Q: The target is a hemerythrin HHE cation binding domain-containing protein from the Bacteroidota/Chlorobiota group.

Target sequence: MISNRPLKRAIELQPLSHDHHHGLQLCWKIRTGFSRKIELERIKKYADWFFVTHLEPHFELEENYIFTVLDSSNELIKQALTDHRRLKRLFTQTSDLEKALGRIEEELEKHIRFEERVLFPEIQSEATELQLSKISEIHTHEVFVENVEDVFWS

Starting nanobody, numbered sequentially along the chain: QVQLVESGGGLVQAGGSLRLSCAASESITDTMLLGWFRQAPGPEREFVATILISSGFTYYRNSVKGRFTISRDNAKNTVYLQMNNMKPEDTAVYYCAARNVEIPSPLGSFAYWGQGTQVTVSS

In silico complex, binder last:
């Protein structure tokens, strides 16, 4: 009799999934800022802080250590890298701030869901013990320290 | 390829001010982070401040927040570090550095560095 067990995120990838949770919170904060008619520059300032201090370093870690578990020709890897380039352009866009922020909240959430539901399960199933060990060494379990300078979402 | 040249270093009394400049050889692009790092004798380089060129967003090492201000003048391809209320522990060689966030980096390091400028704070 085959038992049905819940899928688990490998312990070596859990810090990355914690990063993704905070990314989903950014998306929600942007939507909340729009809903409350918060001045766009206030929302953008928080988005910039998140990008520079958390998200861009997270993308870099993925590109150097996580995405390399699969072959560079793998279509899931190609999609993830395309998403990263697109998001980096959106975060560094200088015009049409409302449209840029709207695209960020939509596309970052979609990208995180793709990584959590599709890409990471495949990476987890293909990774060697050595690769997982390396991932553990590179990413620490640091506690996210919220920026409370302007809590426009509460 | 971007070349960075620092200027404005020197000797200052504790409590005084200095302004560093970092001139870039080419136009600074919107996808760049420019920043200041410093190295005291012995230990590793430490982050001081950074500015995201697209929006002008700034971020600071906690020990300099409120005393140092990073700013940009895009027309001059120049980034500045205004250092106020300086302390002996601010004594270091200060380096300007740049990173393009669109270019993957194996260690997340800044790709372009200036030669450095000495800042000495006397008591």

Every structure and binding outcome here comes from prediction, not from measurement.

What is the effect on binding of asparagine in place of Ser55, in the binder's CDR2?

A: Negative, and by a large predicted margin. Ser55 hydrogen bonds to the target's Asp48, whereas the asparagine variant cannot be placed reliably on the target. The longer amide may not fit where the small hydroxyl does. The starting design remains the baseline.

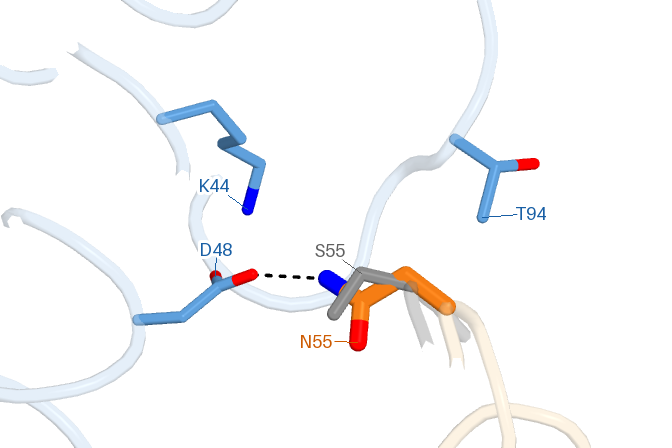
Asparagine (orange) in place of Ser55 (gray), with target residues Lys44, Asp48 and Thr94 (blue). Each close-up shows one of several predicted models, with close polar atoms joined by dashes; the text goes by what most predictions agree on, which may be fewer bonds.

Q: Is the variant with proline in place of Ser55 a stronger binder than the baseline?

A: No, it is predicted to be far weaker. Again no dependable binding arrangement emerges. Proline has no hydroxyl to offer the target's Asp48 and also restricts the backbone, either of which could be responsible.

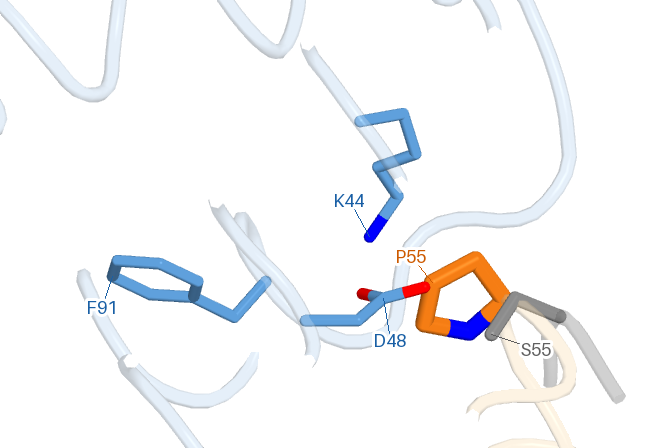
Proline in place of Ser55, overlaid on the baseline pose, with target Lys44, Asp48 and Phe91.

Q: What would you expect from phenylalanine in place of Leu33, in CDR1?

A: Expect much weaker binding. Leu33 rests against the target's Val52. The ring also reaches target Phe51 and Glu56, while elsewhere binder Val101 gains packing against target Lys88 and binder Thr31 loses it against target Thr92. The extra bulk may shift how the binder sits, though the contacts alone do not explain so large a loss.

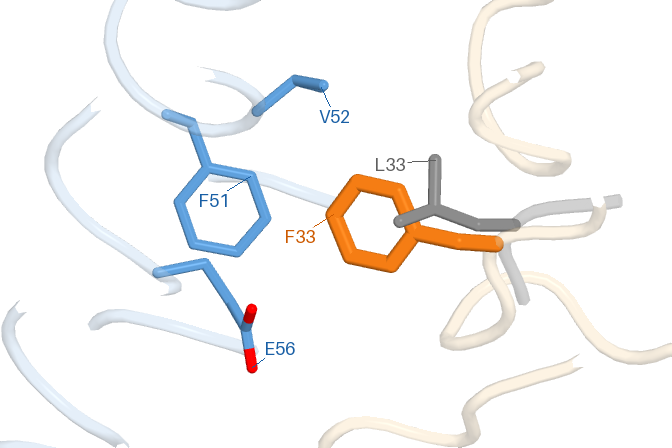
Phenylalanine in place of Leu33, with target Phe51, Val52 and Glu56.

Q: Does aspartate in place of Phe57, in CDR2, improve binding, or is it a liability?

A: It is a severe predicted liability. Phe57 lies against the target's Asp48, Trp49 and Val52, and with aspartate the complex becomes uncertain. The replacement probably strips nonpolar cover from that patch while bringing a negative charge close to another.

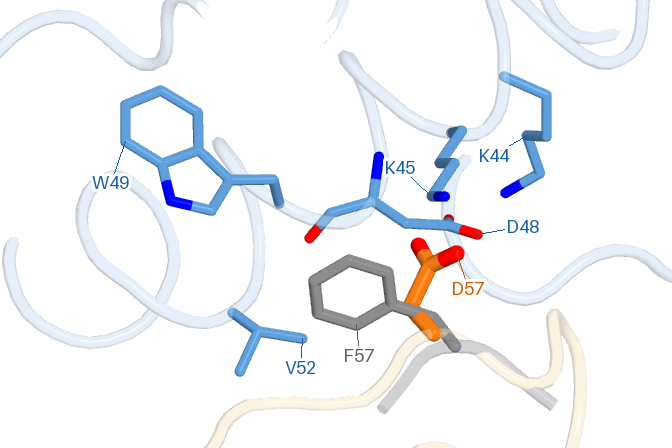
Aspartate in place of Phe57, overlaid on the baseline pose, with target Asp48, Trp49 and Val52.

Q: Could you say whether aspartate in place of Glu102, in CDR3, gives the target a stronger partner?

A: No, the predicted partner is about equivalent. Glu102 only grazes the target's Lys88 and Arg89, while aspartate forms a salt bridge with that arginine. An exposed ion pair may gain little over interacting with water. The baseline keeps glutamate.

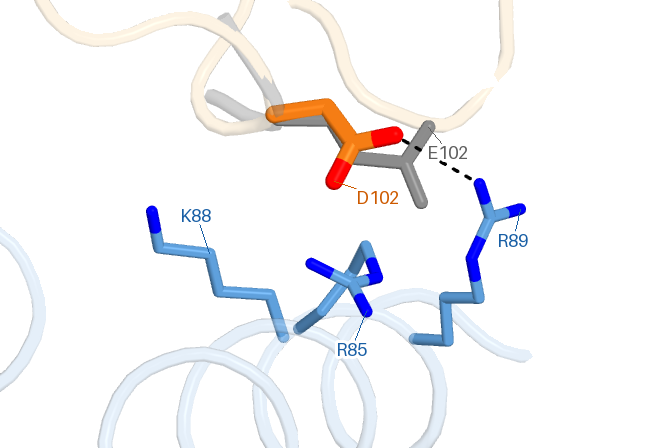
Aspartate in place of Glu102, with target Arg85, Lys88 and Arg89.

Q: True or false: tryptophan in place of the binder's Phe57 would outperform the baseline.

A: False, it is predicted to underperform badly. Phenylalanine's fit against target Asp48, Trp49 and Val52 gives way to an unreliable placement of the binder. Being aromatic seems insufficient, perhaps because the double ring is too large.

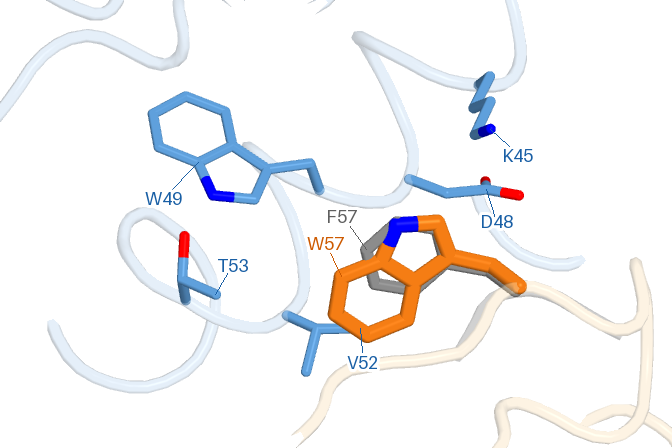
Tryptophan in place of Phe57, with target Asp48, Trp49, Val52 and Thr53.

Q: What is the effect of asparagine in place of Arg99, in CDR3?

A: Neutral, as modelled. Arginine's salt bridge to target Glu56 becomes hydrogen bonds to target Glu56 and Glu60. Binder Val101 gains packing against target Lys88, and binder Glu102 pairs with target Arg89, but the binder's Asp30 and Thr31 lose their packing against target Thr94 and Thr92. These shifts may cancel out, and the replacement is not kept.

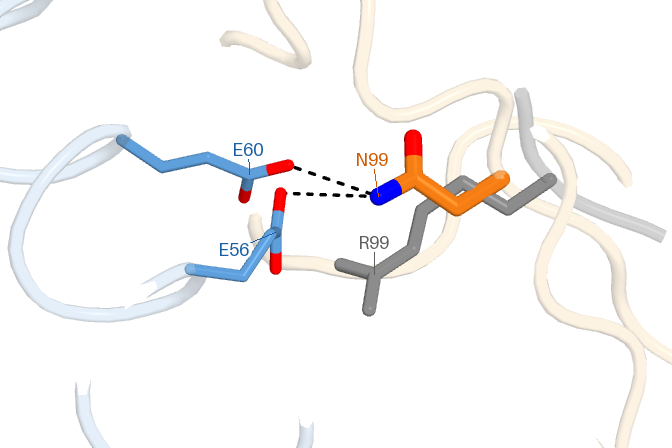
Asparagine in place of Arg99, with target Glu56 and Glu60.

Q: Is the variant with glutamine in place of Thr50, in CDR2, a stronger binder?

A: No, far weaker in the prediction. Either side chain only brushes the target's Val52. Binder Asp30 even gains a hydrogen bond to target Thr94, and binder Glu102 gains packing and a salt bridge with target Arg89. The contacts do not account for the drop.

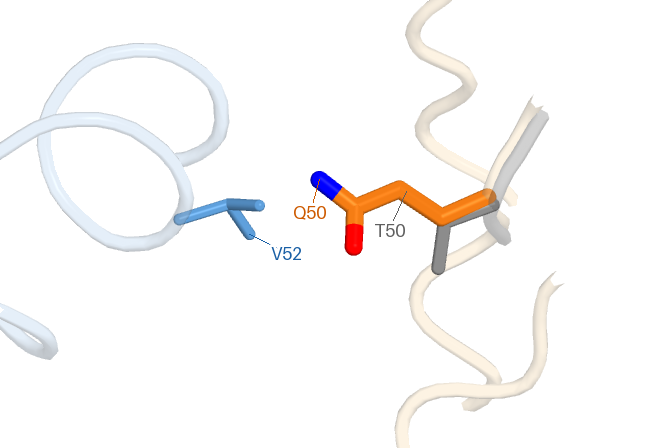
Glutamine in place of Thr50, with target Val52.

Q: What would you expect from glycine in place of Ser105, in CDR3?

A: Expect stronger binding. Both residues hydrogen bond to the target's Asn64 through the backbone, so that link needs no serine side chain. Elsewhere, binder Glu102 now settles against target Arg89 and forms a salt bridge. That pairing also appears in variants that do not improve, so the benefit may instead lie in glycine letting the loop adopt a more comfortable shape. This variant becomes the baseline.

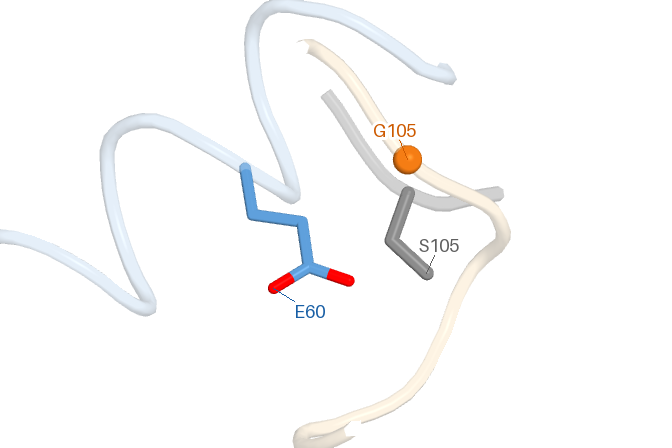
Glycine in place of Ser105, with target Glu60.

Q: Does glycine in place of Thr31, in CDR1, improve binding, or is it a liability?

A: It is a predicted liability. Both residues make only marginal contact with the target's Thr92. Binder Glu102 gains a hydrogen bond to that threonine but loses its packing against target Arg89. That trade, or a looser CDR1, might explain the decline. The binder keeps Thr31.

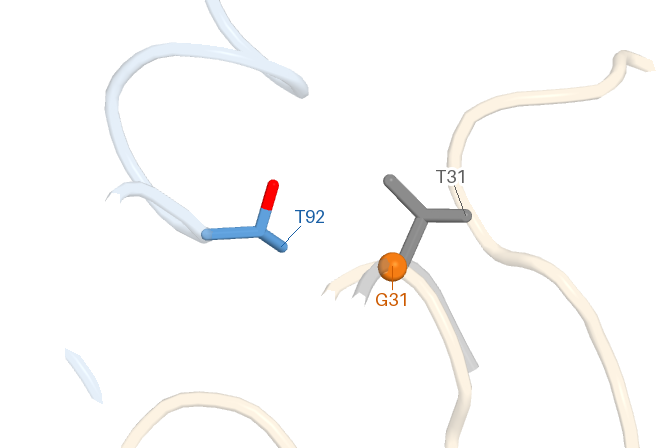
Glycine in place of Thr31, with target Thr92.

Q: Does glycine in place of Leu107, in CDR3, give the target a stronger partner than the baseline?

A: No, a roughly equivalent one, as computed. Leucine nestles against the target's Tyr65 and Ile138, whereas glycine merely skims target Asn64. Binder Arg99 gains packing against target Glu56, which may compensate, or the leucine may simply contribute little. The baseline is unchanged.

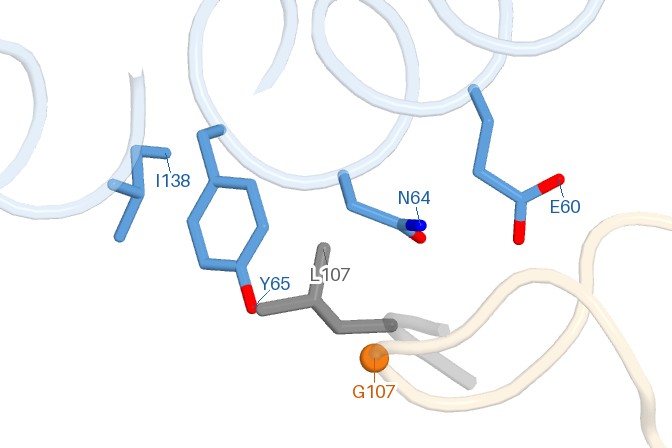
Glycine in place of Leu107, with target Glu60, Asn64, Tyr65 and Ile138.

Q: True or false: lysine in place of the binder's Arg99 would outperform the baseline.

A: True, it is predicted to bind better. In the baseline, arginine forms salt bridges with the target's Glu56 and Glu60, and lysine keeps the same partners, so the contacts do not explain the gain. Its compact charged tip may suit these glutamates, a helical turn apart, better than arginine's broad one. Lys99 joins Gly105 in the baseline.

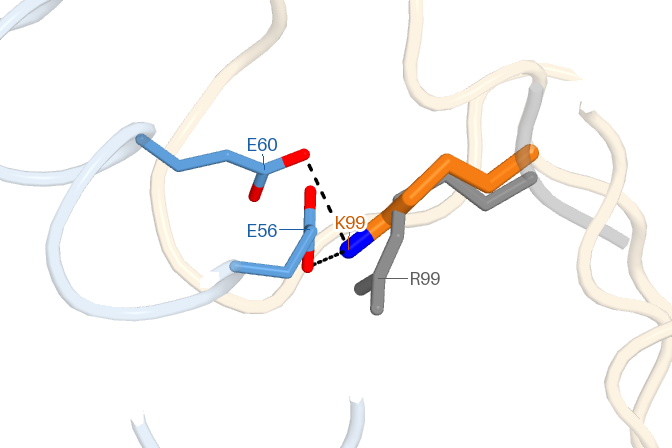
Lysine in place of Arg99, with target Glu56 and Glu60.

Q: What is the effect of alanine in place of Val101, in CDR3?

A: Strongly negative, by prediction. Valine sits against the target's Phe51 and Glu56 and makes a backbone hydrogen bond to target Lys88. Alanine keeps all but the glutamate contact. Binder Ser54 gains a hydrogen bond to the backbone of target Thr92, while binder Asp30 loses its packing against target Thr94. A lone methyl group probably underfills the space that valine occupies.

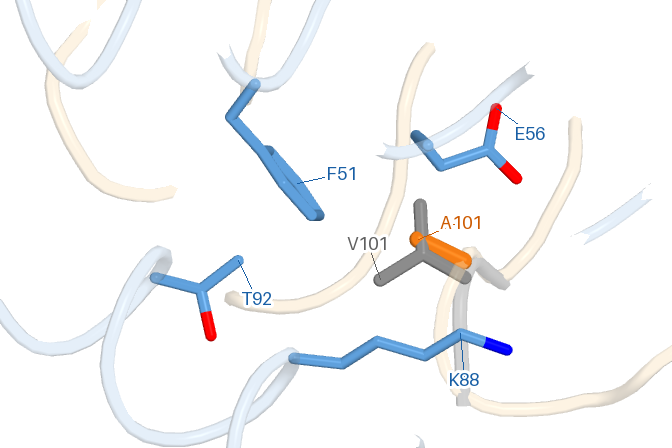
Alanine in place of Val101, with target Phe51, Glu56, Lys88 and Thr92.

Q: Is the variant with tyrosine in place of Met32, in CDR1, a stronger binder?

A: No, its predicted binding is about the same. Neither side chain engages the target consistently, which probably explains the tolerance. Binder Asp30 loses its packing against target Thr94 at no evident cost. Methionine stays.

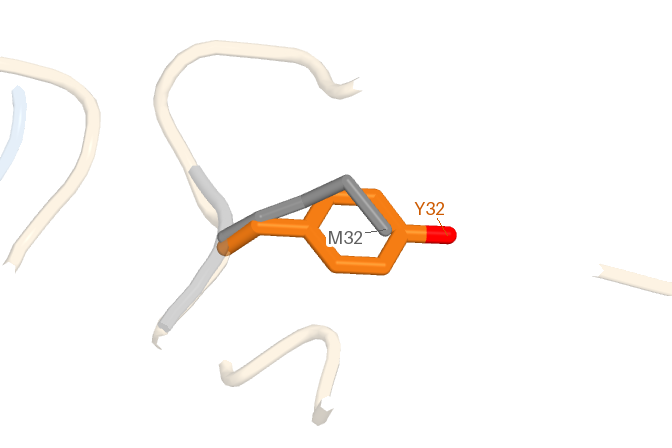
Tyrosine in place of Met32, with no target residue near enough to draw.

Q: What would you expect from tyrosine in place of the binder's Glu102?

A: Expect roughly unchanged binding. Glutamate lies against the target's Arg89 and forms a salt bridge with it. Tyrosine gives up the charge pairing but packs against target Arg85 and Arg89. Aromatic rings often sit well against arginine, so this may be an even exchange. The baseline retains glutamate.

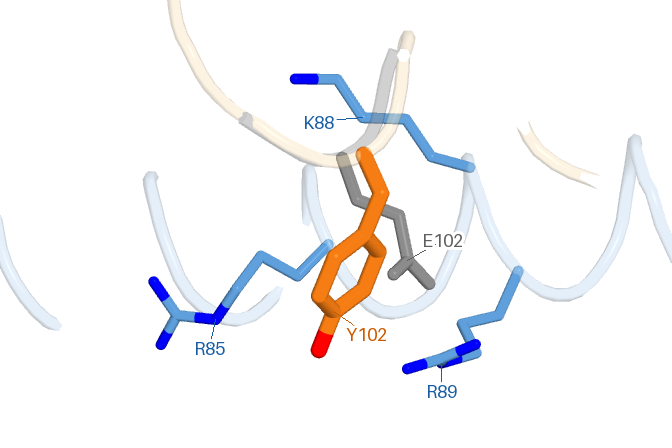
Tyrosine in place of Glu102, with target Arg85, Lys88 and Arg89.

Q: Does leucine in place of the binder's Phe57 improve binding, or is it a liability?

A: It is a major liability in the prediction. Without the ring against target Asp48, Trp49 and Val52, the binder finds no convincing position. Leucine is still hydrophobic, which suggests that the patch also depends on phenylalanine's size and flat shape.

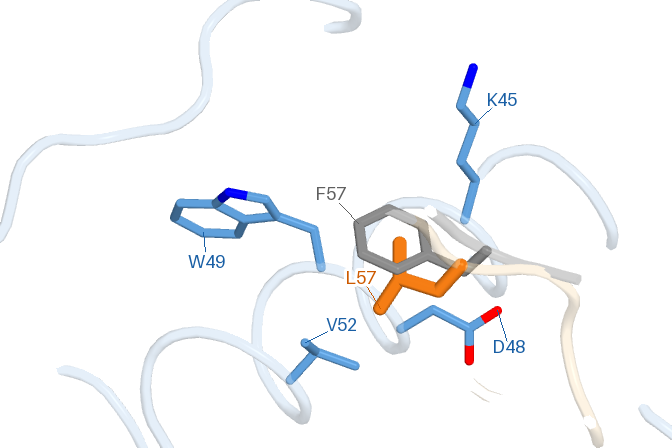
Leucine in place of Phe57, overlaid on the baseline pose, with target Lys45, Asp48, Trp49 and Val52.

Q: Does serine in place of the binder's Leu107 give the target a stronger partner?

A: No, it is modelled as about equivalent. Leucine in this baseline touches the target's Glu60, Leu61, Tyr65 and Ile138, while serine makes no lasting contact. Together with the glycine trial at this position, that suggests the leucine's packing adds little overall. The replacement is not carried forward.

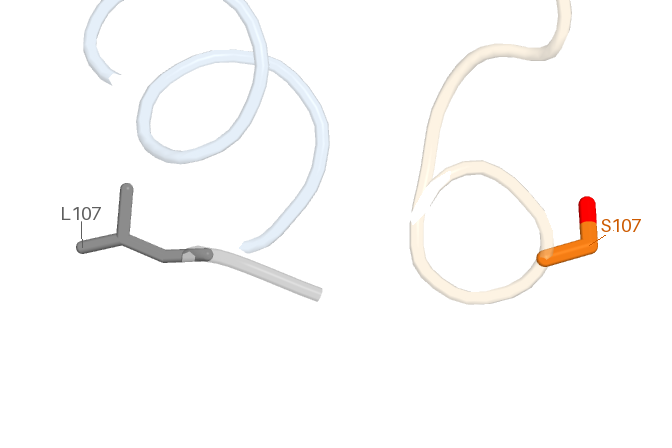
Serine in place of Leu107, with the baseline binder overlaid on the new pose and no target residue near enough to draw.

Q: Which design comes out best overall?

A: The one with glycine in place of Ser105 and lysine in place of Arg99. It is predicted to bind far better than the starting design, and its interface is modelled with confidence.

Final sequence: QVQLVESGGGLVQAGGSLRLSCAASESITDTMLLGWFRQAPGPEREFVATILISSGFTYYRNSVKGRFTISRDNAKNTVYLQMNNMKPEDTAVYYCAAKNVEIPGPLGSFAYWGQGTQVTVSS

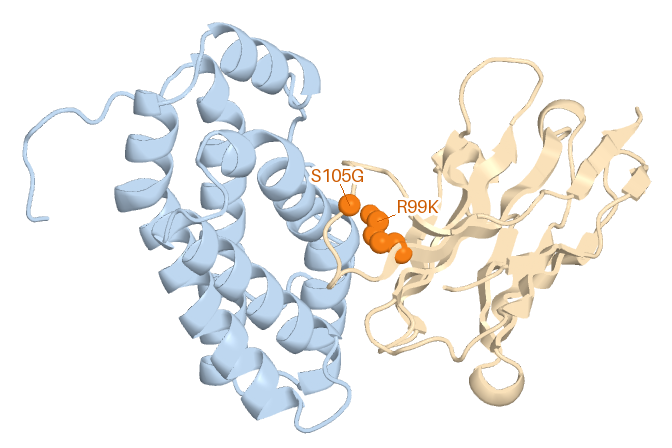
The final complex, with the target pale blue, the binder pale orange and the side chains that differ from the start as orange spheres.

Q: What does this target want from a binder?

A: The predictions favor a close fit of CDR2 and CDR3 against a mostly helical surface. In CDR2, they favor phenylalanine at 57 over the target's Asp48, Trp49 and Val52, and a small serine at 55 to hydrogen bond with that aspartate. In CDR3, they favor valine at 101 against target Phe51 and Glu56, lysine at 99 paired with target Glu56 and Glu60, and glycine at 105, where the link to target Asn64 runs through the backbone.

They disfavor aspartate, leucine or tryptophan at binder position 57, asparagine or proline at 55, the larger residues tried at 33 and 50, and the smaller ones tried at 31 and 101. Binder positions 32, 102 and 107 tolerate the replacements tried without benefiting. Added contacts alone are a poor guide to predicted binding here, and side-chain size and shape at the sensitive positions appear to matter more.